User: The target is a carbonic anhydrase from Eurotiomycetes fungi, possibly a single domain of it.

Target sequence: MPSRDTIAKFLANNEKYASTFPGTFTMEQMRPAMRSKDAEPTIVLTCVDPRCVPEAFFGPDMQAAVYRNAGGRVTEDVVRSINVLRALVNMGTVLVVHHTDCGVTHVTDEEIREYAISKNPAAAEIVNKIDFNLWREEHLVESVKEDVRKLRAEKSLDGIEVFGFTLDTQTAVVTEVDV

Starting minibinder: MTLEEILEELIEYYKEMKDGKKDDKESYKEFRKLYRRLLKAFDDFIKETEGDEDKEDLKVYVFNQIFKFNVFMREFVRKKLENGEDITVDDDDD

Structure prediction before any mutation:
């Protein structure tokens, strides 16, 4: 089975990783440092795209949580996740990063819905209610502003600092968006 | 060894490994052993100083060193594996 071949390959890679693993810290070890007055615990919200790797474009020493979804969009679950992290580690900063040539610019809501329905007609009542938060390439900067504003206006996250960026996937340049 | 003694030894070992003076499997194994001892000692320190605001700056400092060492070791291993070197470790010494 192709999926089992992929899993077997990943598990073999994991055996190598585990056999060289240095060890790591625990949540109890991290939590006091993250909650200190001088800490600025940070989360990067960005795309699932394999070209979009925060540990690469912000460096391997980036001390931040990473949340990835299709498009790097502010969804209900992003708000849920940030609320958990605020309570756990005093998470106070969100960096929204959208990128050029994002997969969401290559598909339409209709294409997504039609694909799901073609697989199972019962999908219609689900996918017709989903907001996919797509944008067009020419609106990349506006997509960042929209998400930054949405988080800044979220009452459950009052006091959170939010900043927005674009990543150019052809140059790896990250540019801050003035919101 | 105390938390501070382990940390001081790791800082010196880190400098030597970063400078290339210690660049082999045995050096990595020793660094990793000390690192895991630091993690255990820090766990004890956190439990012993729960609620002690005077210790917060030290907790931040120690954690930032732990994070730095973790990043360093992952990069060290990645580079060695790219070169086809055996860097396999065992966990018996912790």
């Amino acid at each position: 089975m192709p999926s089992r071949d992929t899993i077997a390959k990943f598990l073999a890679n994991n055996e190598k990783y585990a056999s060289t693993f240095p060890g790591t810290f625990t949540m109890e070890q991290m939590r006091p440092a993250m909650r200190s007055k001088d800490a600025e615990p940070t989360i990067v919200l960005t795309c699932v795209d394999p070209r979009c790797v925060p540990e690469a474009f912000f460096g391997p020493d980036m001390q931040a949580a990473v949340y990835r979804n299709a498009g790097g969009r502010v969804t209900e679950d992003v708000v849920r996740s940030i609320n958990v992290l605020r309570a756990l580690v005093n998470m106070g900063t969100v960096l929204v990063v959208h990128h050029t040539d994002c997969g969401v610019t290559h598909v339409t809501d209709e294409e997504i819905r039609e694909y799901a329905i073609s697989k199972n007609p019962a999908a219609a009542e689900i996918v017709n209610k989903i907001d996919f938060n797509l944008w067009r390439e020419e609106h990349l900067v506006e997509s960042v502003k929209e998400d930054v504003r949405k988080l800044r206006a979220e009452k459950s996250l009052d006091g959170i600092e939010v900043f927005g960026f674009t990543l150019d996937t052809q140059t790896a340049v990250v540019t801050e968006v003035d919101v | 060894m105390t938390l501070e003694e382990i940390l001081e030894e790791l800082i010196e070992y880190y400098k030597e490994m970063k400078d290339g003076k210690k660049d082999d499997k045995e050096s990595y194994k020793e660094f990793r052993k000390l690192y895991r001892r630091l993690l255990k000692a820090f766990d004890d320190f956190i439990k012993e100083t729960e609620g002690d605001e005077d210790k917060e700056d030290l907790k931040v400092y120690v954690f930032n060193q732990i994070f730095k060492f973790n990043v360093f070791m992952r990069e060290f291993v990645r580079k060695k594996l790219e070169n086809g070197e055996d860097i396999t470790v065992d966990d018996d010494d912790d």

Where does the binder sit?

Model: Its second and third helices and a trailing loop cover the target's K16 to S36, where a loop runs between helical segments, and a separate target loop from P60 to Q63. All structures and binding effects here are inferred by computation, not observed.

User: What happens with N to E at position 70 and L to M at position 81?

Model: The variant ranks higher and becomes the parent sequence. On helix 3, N70 hydrogen-bonds to the backbone of target G23, whereas the longer E70 bonds to and rests against target T24. M81 makes no lasting contact, and L81 makes hardly any. The binder's Y35 and R36 also engage target P22. A better fit along this loop may explain the gain, though neither edit is isolated.

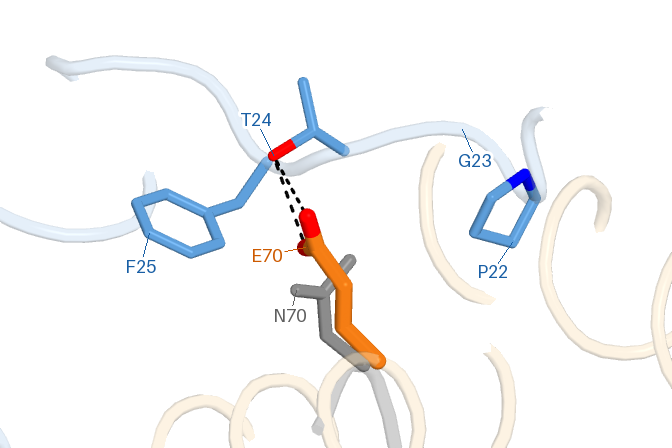
N to E at position 70 beside target P22 to F25, with the old side chain gray, the new one orange and target residues blue. Dashes in these pictures mark polar contacts in a single prediction; a bond that most other predictions lack is treated as absent in the text.

User: And F to R at position 67 with V to S at position 89?

Model: This ranks far lower than the parent sequence. F67 on helix 3 spans target F25, D61, M62 and Q63, but arginine keeps only F25 and Q63. In the trailing loop, S89 loses valine's backbone hydrogen bond to target S19. A flexible, charged side chain probably fills the space between the target's loops less well than a ring.

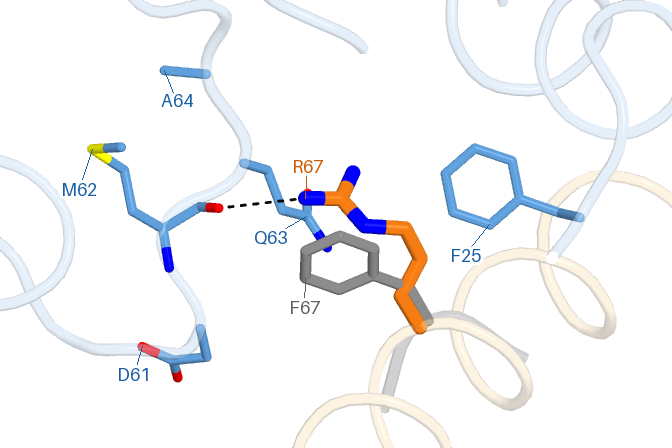
F to R at position 67, with target F25 and D61 to A64.

User: What about F to W at position 42 and I to T at position 87?

Model: The pair ranks worse. On helix 2, W42 keeps phenylalanine's contact with target Q29, adds a hydrogen bond to its backbone and reaches target A33. Loop position 87 only grazes target T20 either way. However, binder Y35 and R36 let go of target P22, so the larger ring may gain locally at a cost further along the helix.

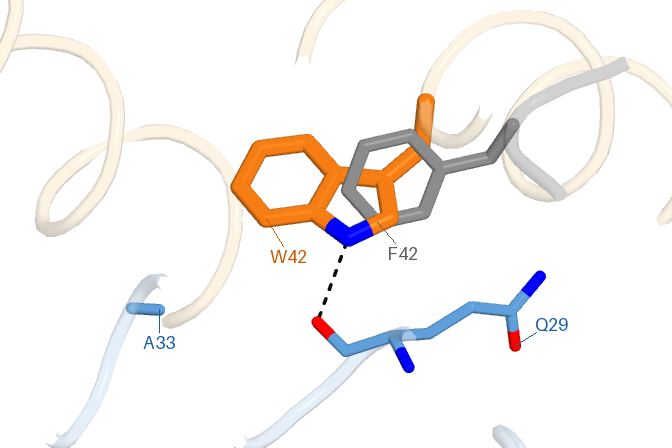
F to W at position 42, with target Q29 and A33.

User: How do Y to R at position 28 and K to Q at position 59 fare?

Model: They are predicted to be tolerated, ranking about level, and the parent sequence stays. R28 on helix 2 loses tyrosine's hydrogen bond to the target T20 backbone, while Q59 on helix 3 lies against target P32 as lysine does. Binder V89 also loses its bond to target S19, so neither bond seems essential here.

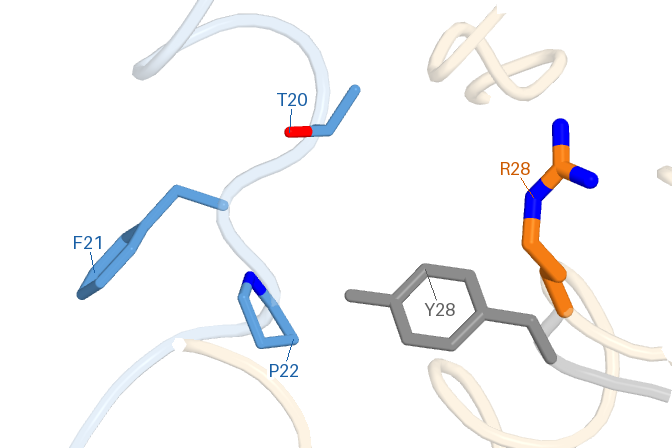
Y to R at position 28, with target T20, F21 and P22.

User: Consider R to I at position 36 with F to Y at position 42.

Model: Together they are predicted to destabilize the complex greatly. R36 on helix 2 hydrogen-bonds to the target P22 backbone, which isoleucine's side chain cannot do. Y42 still meets target Q29, but binder Y35 and K59 leave target P22 and P32, respectively. The lost arginine bond is a plausible cause, although the added hydroxyl may contribute.

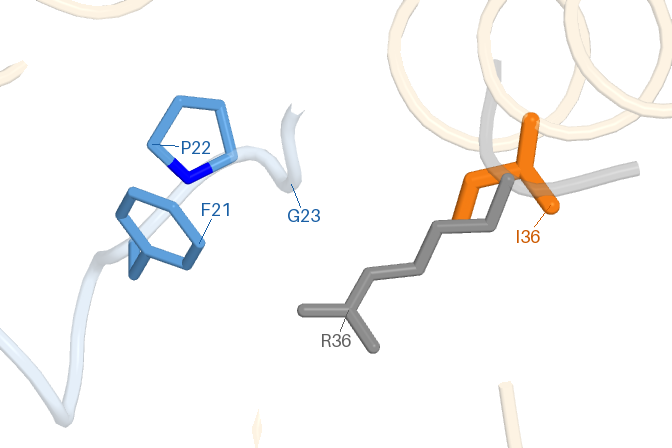
R to I at position 36, with target F21, P22 and G23.

User: What of E to K at position 50 and N to E at position 83?

Model: This variant ranks better and is the new parent sequence. Neither loop position 50 nor position 83 on helix 3 has a lasting target contact, before or after. Binder E75 now meets target P60, but the contacts do not really explain the gain.

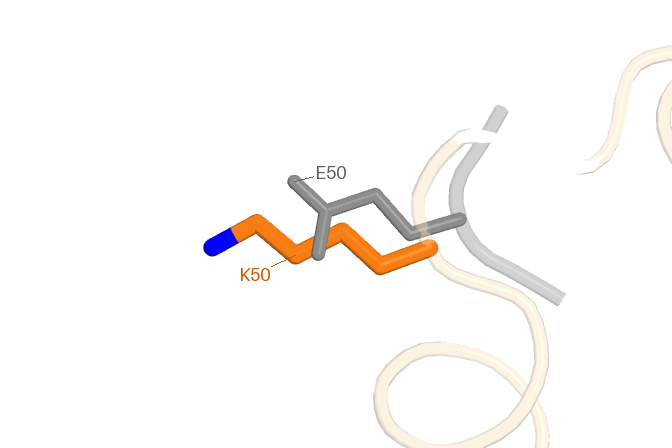
E to K at position 50, with no target residue near enough to draw.

User: And E to V at position 70 with E to W at position 75?

Model: The variant ranks much lower. Valine cannot keep E70's hydrogen bond to target T24 and only skims target G23 to F25. Further along helix 3, W75 loses glutamate's contact with target P60. Binder Y35 also leaves target P22 and G23. Position 70 may need reach and polarity, though both edits remove contacts.

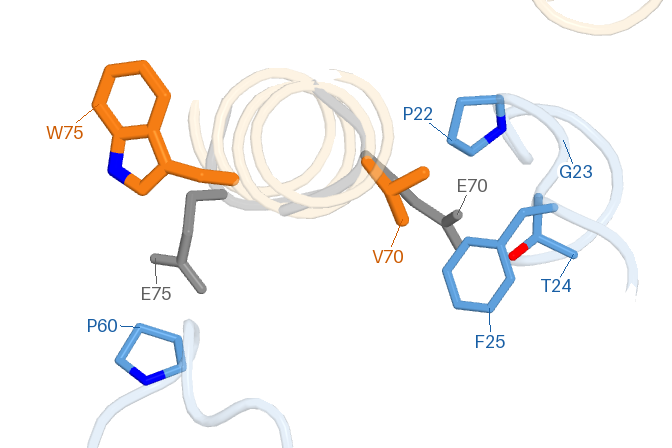
E to V at position 70 and E to W at position 75, with target P22 to F25 and P60.

User: What follows from V to S at position 60 and V to S at position 89?

Model: They are predicted to be damaging. S60 on helix 3 still touches target A33, but offers its methyl group less nonpolar surface. S89 again loses the backbone bond to target S19, perhaps because serine favors an extended backbone less than valine does. Binder L39 and F67 also slip off target F25.

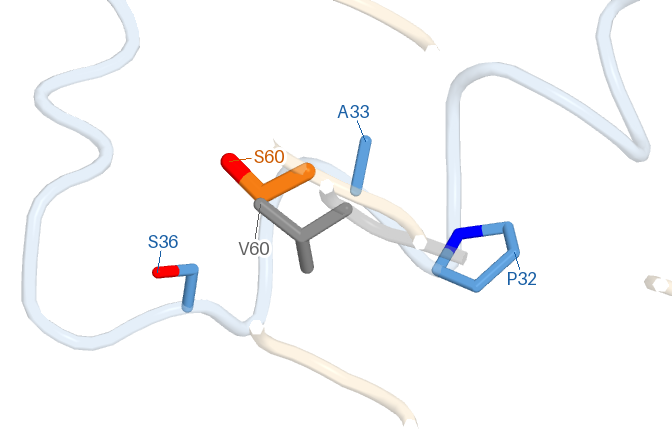
V to S at position 60, with target P32, A33 and S36.

User: How about E to R at position 70 and V to Y at position 71?

Model: The pair ranks below the parent sequence. R70 retains the hydrogen bond to target T24, and Y71 meets target P60 and D61 as valine does. Elsewhere, binder L39 leaves target F25 and binder E75 leaves target P60. Added bulk or the reversed charge could be responsible, as keeping the same partners is not enough.

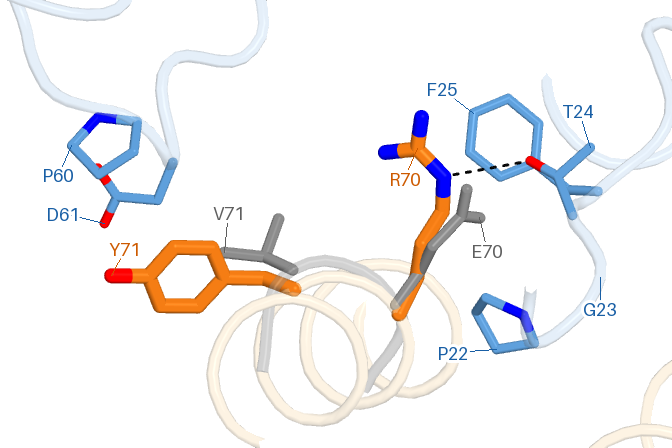
E to R at position 70 and V to Y at position 71, with target P22 to F25, P60 and D61.

User: What if Y to R at position 28 comes with I to T at position 46?

Model: That ranks far worse. The binder shifts on the target, R28 again lacks the bond to target T20, and binder R32 loses its bond to the target F21 backbone. On helix 2, I46 brushes target E28 and Q29, while T46 brushes only Q29. Since R28 is tolerated in another pairing, suspicion falls on the smaller, polar threonine.

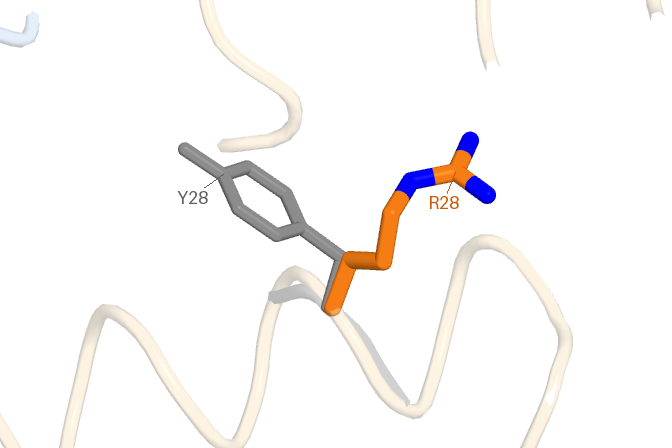
Y to R at position 28, with the old binder laid onto the new pose and no target residue near enough to draw.

User: And I to L at position 46 with I to M at position 87?

Model: These are predicted to stabilize the complex, and both enter the parent sequence. L46 settles against target Q29, which isoleucine only brushes, while M87 stays at the margin of target S19 and T20. Leucine branches further from the backbone and suits helices well, making it the likelier contributor.

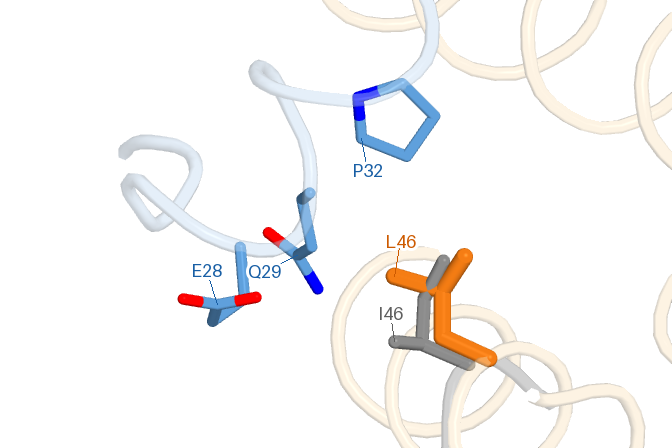
I to L at position 46, with target E28, Q29 and P32.

User: What about F to L at position 42 and N to E at position 64?

Model: The result ranks lower. L42 still contacts target Q29, and position 64 on helix 3 only grazes target Q63 either way. Binder Y35 loses target P22 and G23. With tryptophan, tyrosine and leucine all in poorer variants, phenylalanine may fit position 42 best, though each comes with another edit.

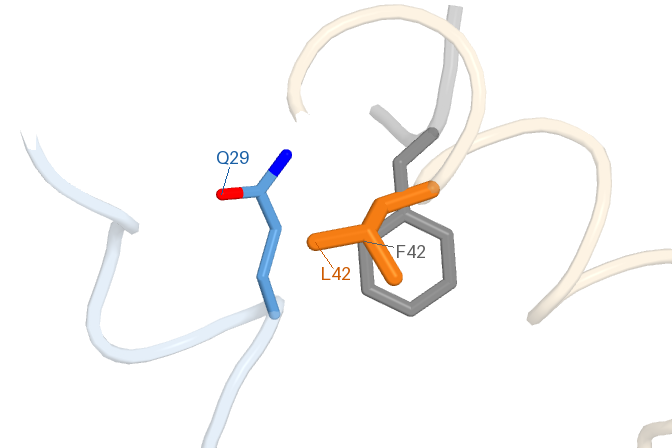
F to L at position 42, with target Q29.

User: How do E to M at position 75 and M to D at position 81 compare?

Model: They rank about the same, so the parent sequence is kept. M75 sits more firmly on target P60 than glutamate does. D81 replaces methionine's packing against target K16, present in this parent sequence, with a salt bridge. An exposed charge pair may gain little because water competes for both partners.

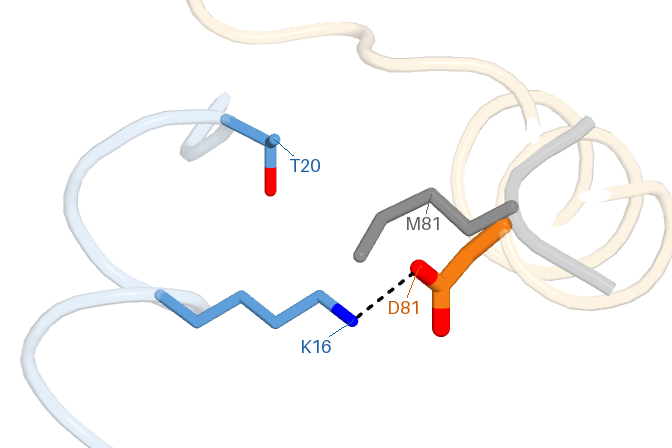
M to D at position 81, with target K16 and T20.

User: And M to A at position 73 with E to Q at position 75?

Model: This pair is predicted to be advantageous and is carried forward. On helix 3, A73 still touches target P22, suggesting that methionine's length is unnecessary. Q75 rests on target P60, which E75 only skims. Removing a negative charge near target D61 might help, but uncharged M75 brings no gain in its own pairing, so the credit is uncertain.

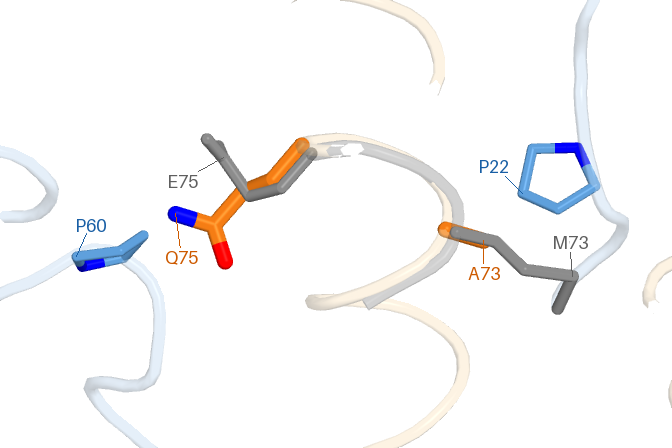
M to A at position 73 and E to Q at position 75, with target P22 and P60.

User: What comes of E to L at position 16 and T to A at position 88?

Model: The ranking is essentially unchanged, and neither edit is kept. Position 16 on helix 1 makes no lasting target contact, and loop position 88 only brushes target S19 and T20 with either residue. Both seem peripheral.

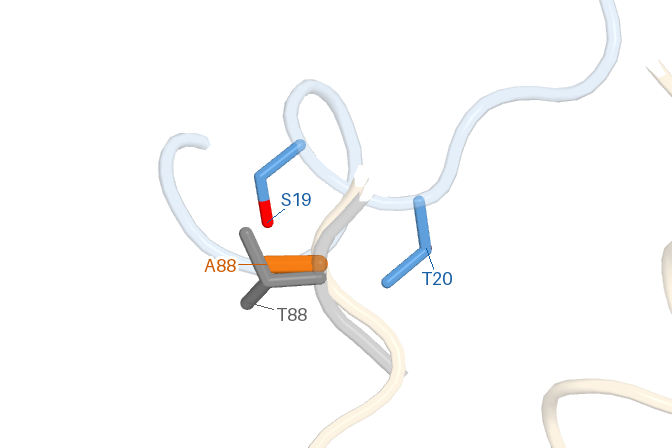
T to A at position 88, with target S19 and T20.

User: How about R to Y at position 36 and L to V at position 46?

Model: The variant ranks far below the parent sequence. Y36 loses arginine's bond to the target P22 backbone, and the shorter V46 merely skims target E28, Q29 and P32 instead of resting on Q29. Binder F63 also leaves target Q29. Both edits echo earlier losses at these positions, so either could be responsible.

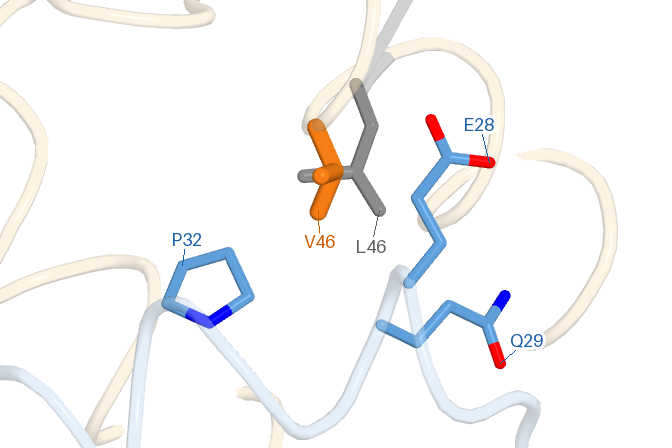
L to V at position 46, with target E28, Q29 and P32.

User: And V to F at position 71 with V to H at position 77?

Model: They are predicted to be strongly damaging. F71 keeps valine's contacts with target P60 and D61. H77 on helix 3 still touches target T20 and adds a hydrogen bond to it, while binder V89 loses its bond to target S19. The contacts explain little of so large a drop, though rings may crowd places where valine fits.

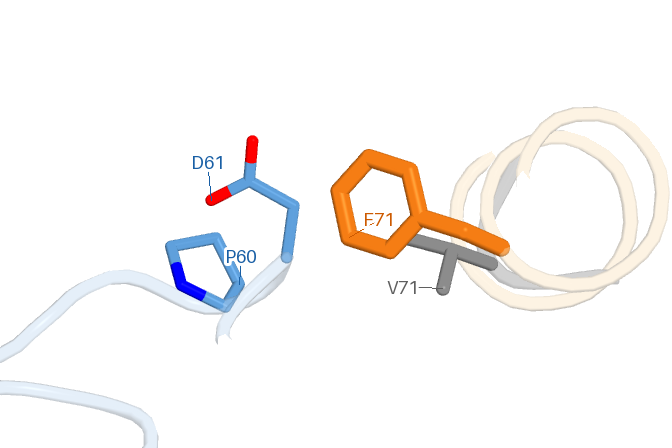
V to F at position 71, with target P60 and D61.

User: Which design ranks best overall, and what does this target want?

Model: The best combines K50, E70, A73, Q75, M81, E83, L46 and M87. It ranks far higher than the start, with a confidently predicted interface.

Final sequence: MTLEEILEELIEYYKEMKDGKKDDKESYKEFRKLYRRLLKAFDDFLKETKGDEDKEDLKVYVFNQIFKFEVFARQFVRKKMEEGEDMTVDDDDD

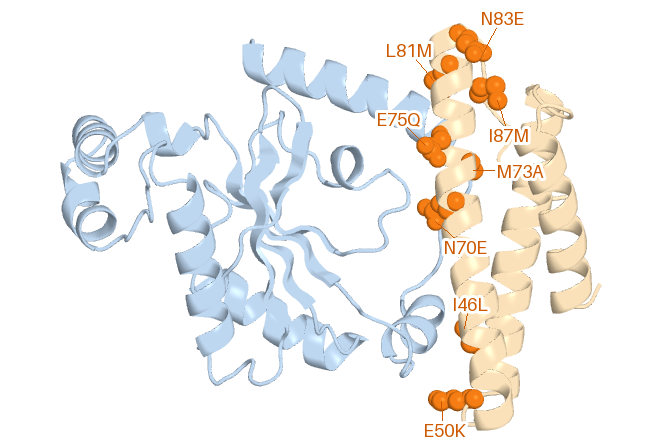
The whole final complex, with the target pale blue, the binder pale orange and side chains that differ from the start as orange spheres.

Because the edits come in pairs, preferences at single positions remain inferences. The predictions favor a nonpolar center, with binder L39, F63, I66 and F67 around target F25, and binder F42 and L46 against target Q29. Along the target's P22 loop, they favor long hydrogen-bonding side chains: binder R32 and R36 to the backbone, and E70 to target T24, with Y35 packed alongside. Compact residues suit binder positions 60, 71, 73 and 77, glutamine suits position 75 against target P60, and valine suits position 89 beside target S19.

They disfavor replacing R36, F42 or F67, shortening position 46, putting valine or arginine at 70, placing rings at 71, 75 or 77, and using serine at 60 or 89. An added hydrogen bond or salt bridge does not by itself ensure better predicted binding.